A binder at this site had to match two kinds of chemistry: a β-strand edge with backbone groups available for hydrogen bonding, and a neighbouring helix that mixed hydrophobic patches with charged side chains. The target was a Fis family transcriptional regulator from Halieaceae. Binding was never measured, and all structures and outcomes here were computed predictions.

Target sequence: MRKTDKKRERDIVAALTRVCDEALDSSPGFAWITHFVDYGRFPESLVVVSVFKGDEQLRRARASKVDERLSALVSAELRAVGISLSAGSPQIRCDSEEACEREHGGNWQLRYR

The initial working design, a 71-residue minibinder: QSELEKALDAYFDNFDEAIRELLKENPQLALPFGEVERPLYYNLVFEDEDGNIIYGIEIRPLTEEEAEAAQ

Co-folded model of the target and the binder:
């Protein structure tokens, strides 16, 4: 269990590193990316969150479909490491720093619990 | 063994809170991982909930201050 989970986490981090690097160049308002996973319920527990600096930046990303392109990139990079989530999966999320601050005091673990 | 693999090994071994805080407070540990040249900051997160461990890593660019410290 743990050795397989170490490989999965390494692969996820490598995939999200590539997403982050690309998004910083190509996705206006993108700030950072994270994930949450319970390896006892893999892959259905995996959530990937692309975080935009604020509500306005996220709104603009959605209006211009930058959020859809970013979610497709997340899906493609995860597939490259053997993890199949569709680009439209509710497990691939876009969110804003301001929303988390307003709704959960900046506590991302609580927000995605 | 790469720096990413070392960090993941420590993370999966559930280092105590002091080690997790050290990684958060030491931006010079934010070395490039693997396949990208851009230096990125990695913040390891962990939550135990009802006997289930929730893993995660936050990935962001370095701040100006962190980039200067890393030179």
């Amino acid at each position: 269990m743990r050795k397989t989970d170490k490989k999965r986490e390494r692969d996820i981090v490598a995939a999200l590193t590539r997403v982050c690097d690309e998004a910083l160049d190509s996705s206006p308002g993108f700030a950072w990316i994270t994930h949450f996973v319970d390896y006892g319920r893999f892959p259905e527990s995996l959530v990937v969150v692309s975080v935009f600096k604020g509500d306005e930046q996220l709104r603009r990303a959605r209006a211009s479909k930058v959020d859809e392109r970013l979610s497709a990139l997340v899906s493609a990079e995860l597939r490259a490491v053997g993890i199949s989530l569709s680009a439209g999966s509710p497990q691939i999320r876009c969110d804003s720093e301001e929303a988390c601050e307003r709704e959960h005091g900046g506590n991302w673990q609580l927000r995605y619990r | 063994q790469s720096e990413l693999e070392k960090a993941l090994d420590a993370y999966f071994d559930n280092f105590d809170e002091a080690i997790r805080e050290l990684l958060k407070e030491n931006p010079q540990l934010a070395l490039p991982f693997g396949e990208v040249e851009r230096p990125l900051y990695y913040n390891l997160v962990f939550e135990d909930e009802d006997g289930n461990i929730i893993y995660g890593i936050e990935i962001r660019p370095l701040t100006e201050e962190e980039a200067e410290a890393a030179q």

## Candidate 1: E5Y, F12Y, I59P

E5Y, F12Y and I59P together were flagged for a possible large affinity loss. Binder E5 had grazed target R10, F12 had rested against target K6 and E9, and I59 had covered target L16 and C20 while pairing backbones with I33. The variant could not be placed reliably. Proline lacks an amide hydrogen and may have broken the strand pairing, although it was not tested alone.

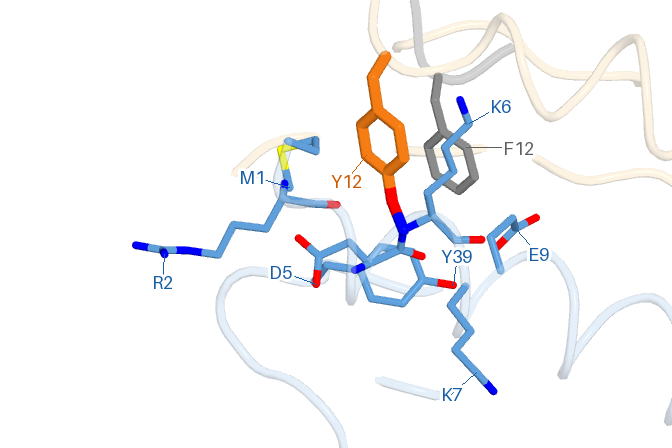
F12Y near target K6 and E9, with the old side chain gray, the new one orange and target residues blue. Each close-up shows one of several predicted models, with close polar atoms joined by dashes; some don't hold up in repeat predictions, and the text doesn't count them.

## Candidate 2: F46Y

The modelled complex bearing F46Y was likely about as tight as that of the working design. Neither ring made lasting target contact from the binder's second strand, so the added hydroxyl apparently had no partner.

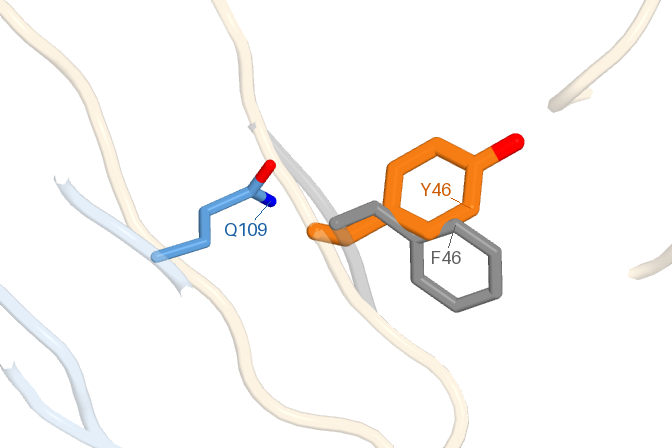
F46Y near target Q109.

## Candidate 3: P61E

Model output for P61E indicated impaired binding. The proline, in the fourth strand, had lain against target L24, whereas glutamate left the binding geometry uncertain. A charge probably suited this hydrophobic spot poorly.

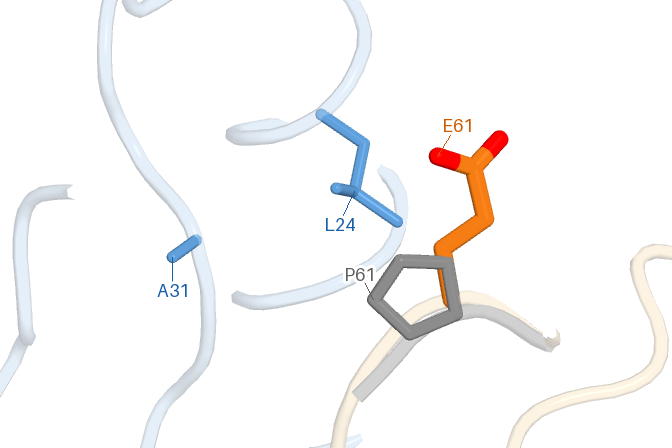
P61E near target L24 and A31.

## Candidate 4: P39Y

P39Y was flagged for a possible affinity gain and entered the working design. In place of a first-strand proline with no lasting contact, tyrosine reached target T17 and C20 and hydrogen-bonded to the side chain and backbone of D21. A ring with a polar tip plausibly suited this mixed surface. The binder also shifted, bringing its Y41 onto target V13 and breaking the salt bridge from its D13 to target K6.

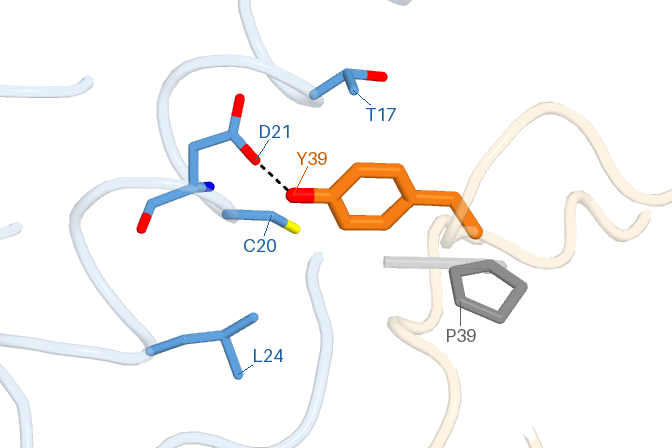
P39Y near target T17, C20 and D21, with the old binder overlaid on the new pose.

## Candidate 5: F46Y, I57T, E58Q

With F46Y, I57T and E58Q, the predicted complex was likely tighter, and all three were kept. Binder F46 by now touched target F36, Q109 and R113; tyrosine retained these and added a hydrogen bond to the target's Y112 backbone. Binder T57 gave up packing against target H35 but stayed on V13 and hydrogen-bonded to E9. Binder Q58 touched target T34 as well as W32. The new polar contacts may have helped, but no single substitution could be credited.

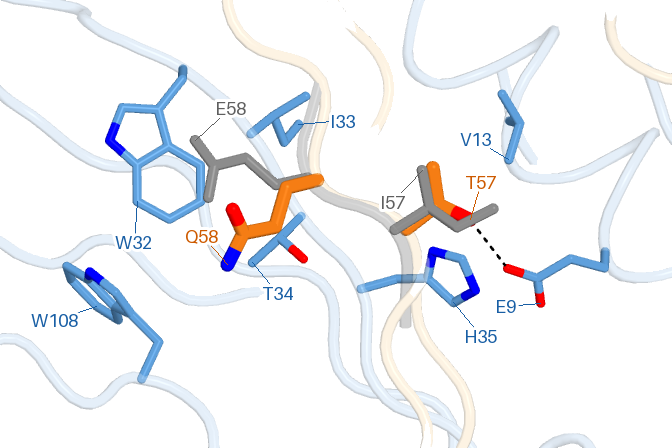
I57T and E58Q near target E9, V13, W32 and T34.

## Candidate 6: E37P

For E37P, the model returned greatly improved binding, and the substitution was carried forward. Neither residue at this loop position held onto the target. The binder shifted, with its Y11 gaining target M1 and E9, its N14 bonding to the target's K6 backbone, and its L8 and D9 leaving target R10. Proline may have stiffened the loop in a shape that favored this arrangement.

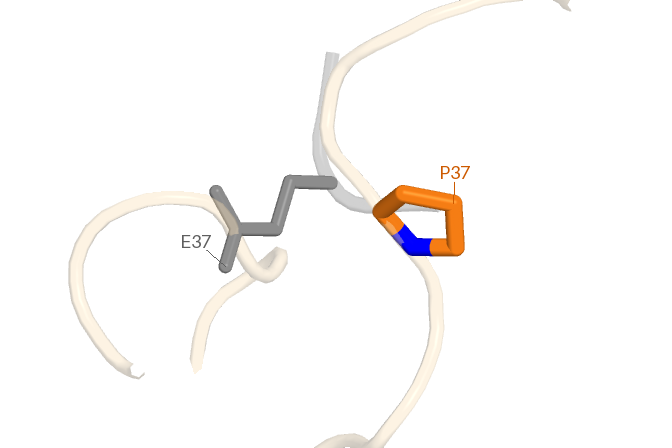
E37P, with no target residue close enough to draw.

## Candidate 7: Y39D

Y39D drew a flag for a possible steep drop in affinity. Aspartate lost the binder tyrosine's contacts with target T17, C20 and D21. It was probably too short to cover that patch, and its charge may have been repelled by target D21.

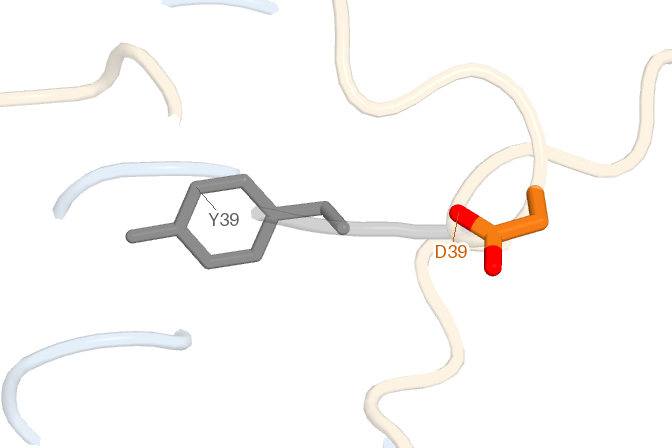
Y39D, with the old binder overlaid on the new pose and no target residue in drawing range.

## Candidate 8: Q1M, A18E, N43L

The complex bearing Q1M, A18E and N43L was predicted to be far looser. Binder position 1 stayed out of contact, and the previously unengaged position 43 only brushed target E9. In the binder's helix, A18 had touched target R10, but glutamate made no lasting contact despite its complementary charge. Poor fit there was one possible cause among the combined changes.

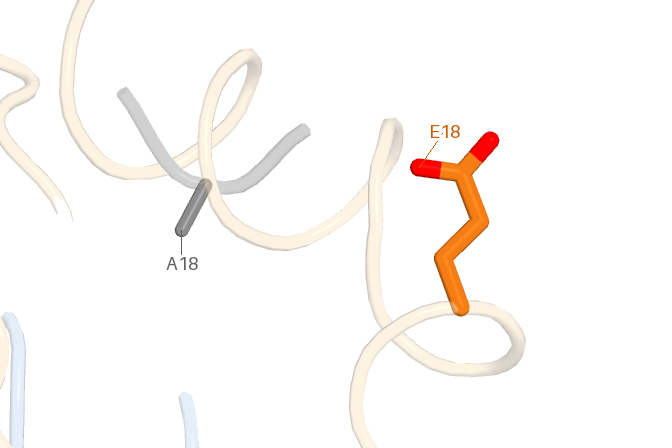
A18E, with the old binder overlaid on the new pose and no target residue near enough to show.

## Candidate 9: Q1M, L44N

Model output for Q1M with L44N showed improved binding, and both joined the working design. Binder position 1 again had no lasting contact. Loop residue L44 had simply leaned on target Q109, whereas asparagine hydrogen-bonded to target T34, Q109 and the H35 backbone and lay against F36. An amide can both donate and accept hydrogen bonds, making L44N the likelier contributor, though it was not isolated.

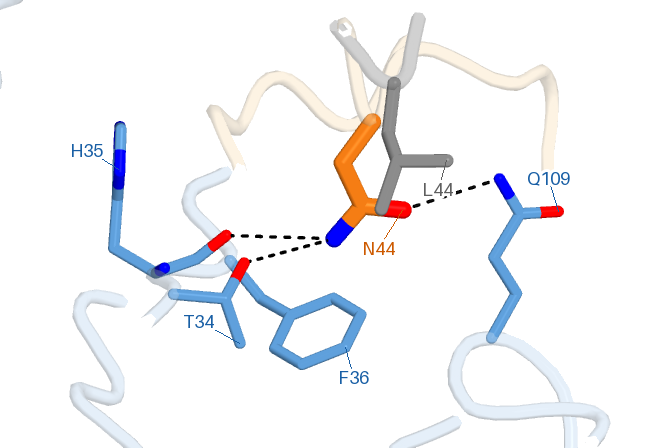
L44N near target T34, H35, F36 and Q109.

## Candidate 10: N14D, E21G, Q58L

The flag on N14D, E21G and Q58L was a possible affinity loss. Binder N14 had hydrogen-bonded to target R10 and the K6 backbone; aspartate traded these bonds for a salt bridge to target K6. Glycine removed binder E21's salt bridge to target R10, while L58 kept the contacts with target W32 and T34. A weaker hold on the arginine was a plausible explanation.

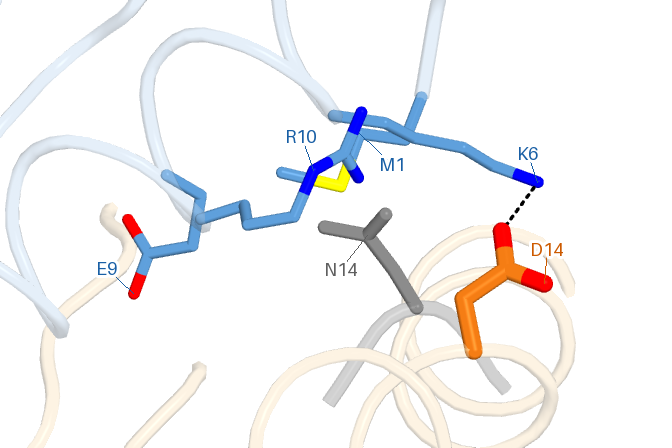
N14D near target K6 and R10.

## Candidate 11: N26H, I53M

With N26H and I53M, the modelled complex was likely much looser. The loop histidine met target R18 more fully than asparagine had, and binder position 53 still only skimmed target V37 and D38. These local contacts did not explain the result, although elsewhere binder N14 lost its hydrogen bonds to the target.

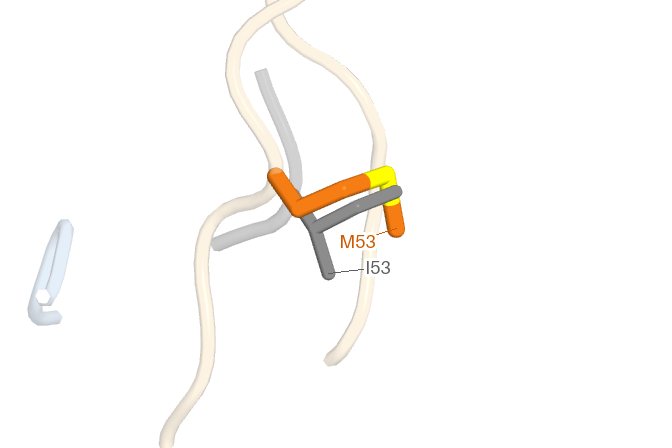
I53M, with no target residue close enough to draw.

## Candidate 12: A18Y

The model reported impaired binding for A18Y. Tyrosine touched target R10 as alanine had, but binder N14, a helical turn away, lost its hold on that arginine and its bond to the target's K6 backbone. The bulky ring may have crowded this arrangement.

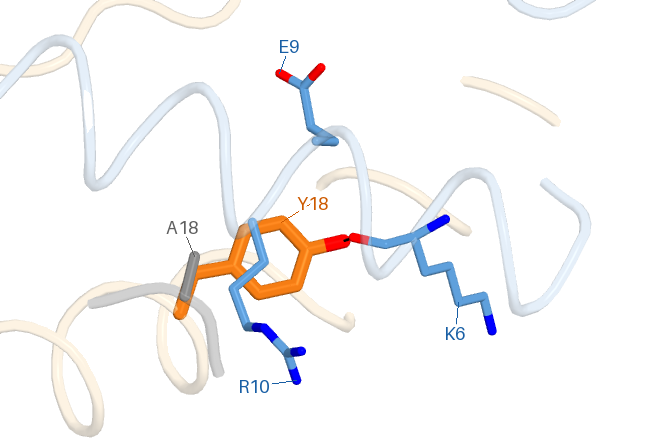
A18Y near target K6, E9 and R10.

## Candidate 13: I53E

I53E was flagged for a possible large loss of affinity. Both side chains only grazed target V37 and D38 from the third strand, yet the binder's helix lost contacts with target M1, E9 and K6. Since the candidate with uncharged methionine here had also fared badly, isoleucine may have been supporting the binder's own fold.

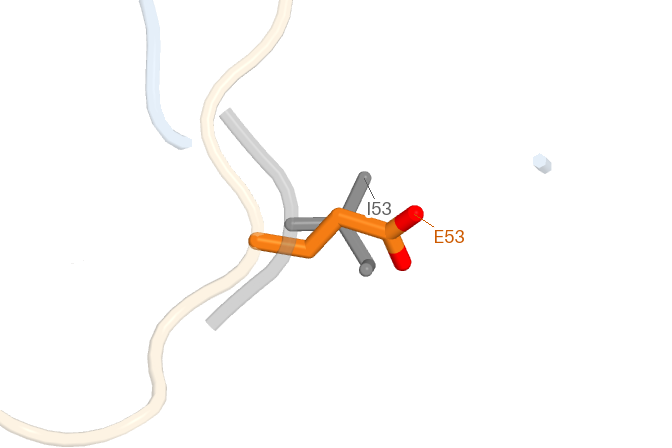
I53E, with no target residue in drawing range.

## Candidate 14: Q58V

The complex bearing Q58V was predicted to be about as tight as before, and glutamine stayed. Valine lay against target W32 and T34 just as glutamine had, suggesting that the amide was dispensable.

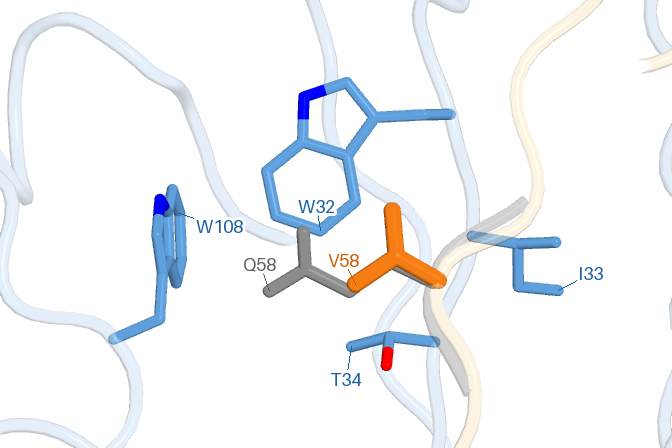
Q58V near target W32 and T34.

## Candidate 15: Y39N, Y46S, E49Y

Model output for Y39N, Y46S and E49Y pointed to impaired binding. Binder N39 scarcely reached target T17 and C20, and S46 kept target Q109 but lost F36. Binder Y49 replaced a salt bridge to target R113 with a hydrogen bond and packing. Losing the rings at 39 and 46 probably mattered, but the effects could not be separated.

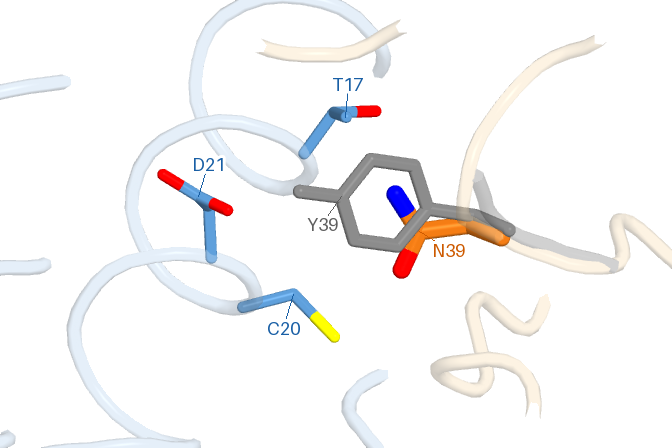
Y39N near target T17, C20 and D21.

## Candidate 16: N14H

N14H raised a flag for a possible major affinity loss. Histidine touched and hydrogen-bonded to target K6, but lacked asparagine's bonds to that residue's backbone and to target R10. Binder E17 and E21 also lost the arginine, suggesting that the ring could not reproduce the small amide's bridging geometry.

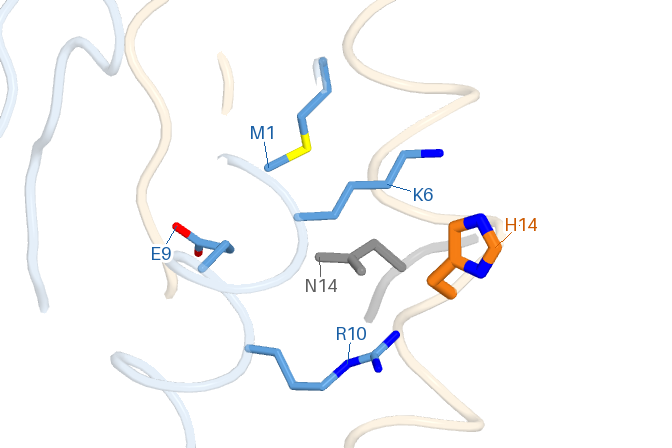
N14H near target K6 and R10.

## Candidate 17: A10G

With A10G, the computed complex was likely no tighter or looser, and alanine was retained. Glycine gave up the binder helix's contact with target M1, which apparently contributed little.

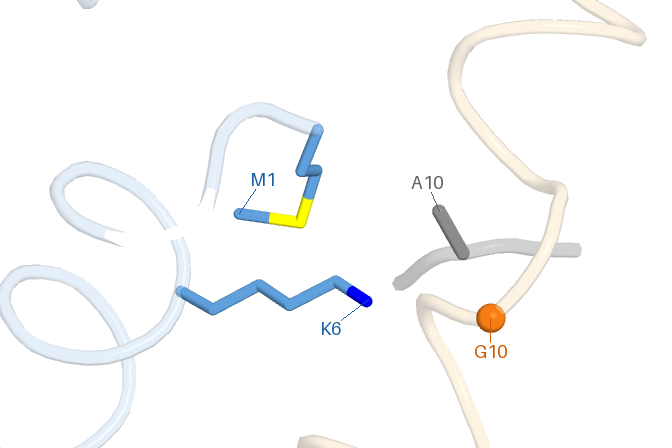
A10G near target M1 and K6.

## Candidate 18: N14Q

For N14Q, the model returned impaired binding. Glutamine still touched target K6 but made none of asparagine's hydrogen bonds to the target, and binder E17 and E21 again lost target R10. The extra methylene probably put the amide out of position.

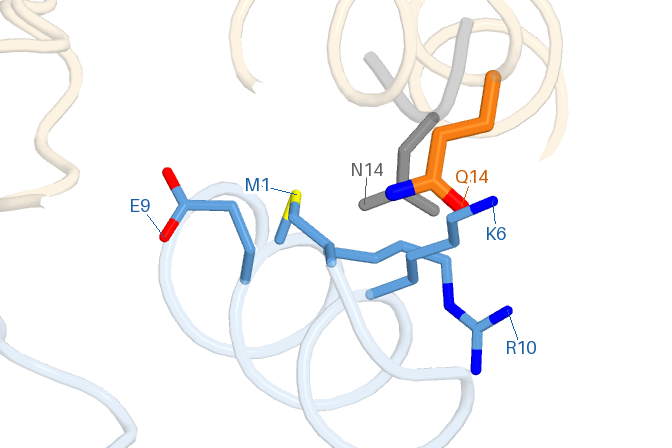
N14Q near target K6 and R10.

## What the predictions favored

The best design was candidate 9, which carried Q1M, E37P, P39Y, L44N, F46Y, I57T and E58Q. Its interface was confidently modelled, and it was predicted to bind far better than the starting design.

Final sequence: MSELEKALDAYFDNFDEAIRELLKENPQLALPFGEVPRYLYYNNVYEDEDGNIIYGTQIRPLTEEEAEAAQ

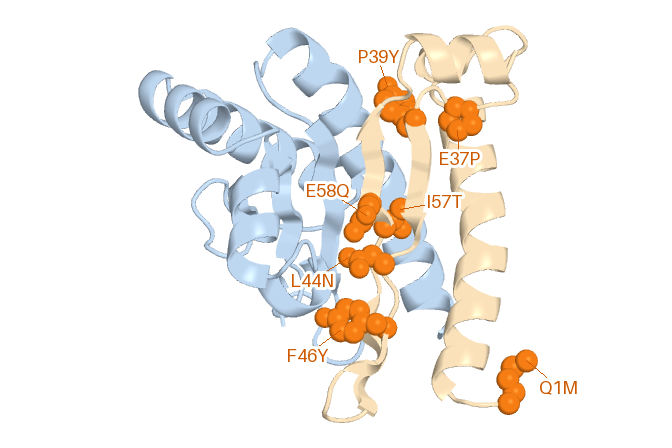
The whole final complex, with the target pale blue, the binder pale orange and side chains that differed from the start as orange spheres.

Along the target's strand, the predictions favored backbone pairing through binder Y55, T57 and I59, with nonpolar I59 and P61 covering target L16, C20 and L24. A hydrogen-bonding amide at binder position 44 and an aromatic ring at 46 appeared useful, though both were adopted alongside other substitutions. Against the target's helix, the model preferred tyrosine at binder position 39, and asparagine at 14, with a small A18 and an acidic E21 also meeting target R10. Proline at binder position 37 helped without lasting contact, while 58 tolerated valine and 10 tolerated glycine.

The binder changes to avoid, according to the predictions, were short polar residues at 39, even close substitutes for asparagine at 14, bulk at 18, glutamate at 53 or 61, and probably proline within the paired strand at 59.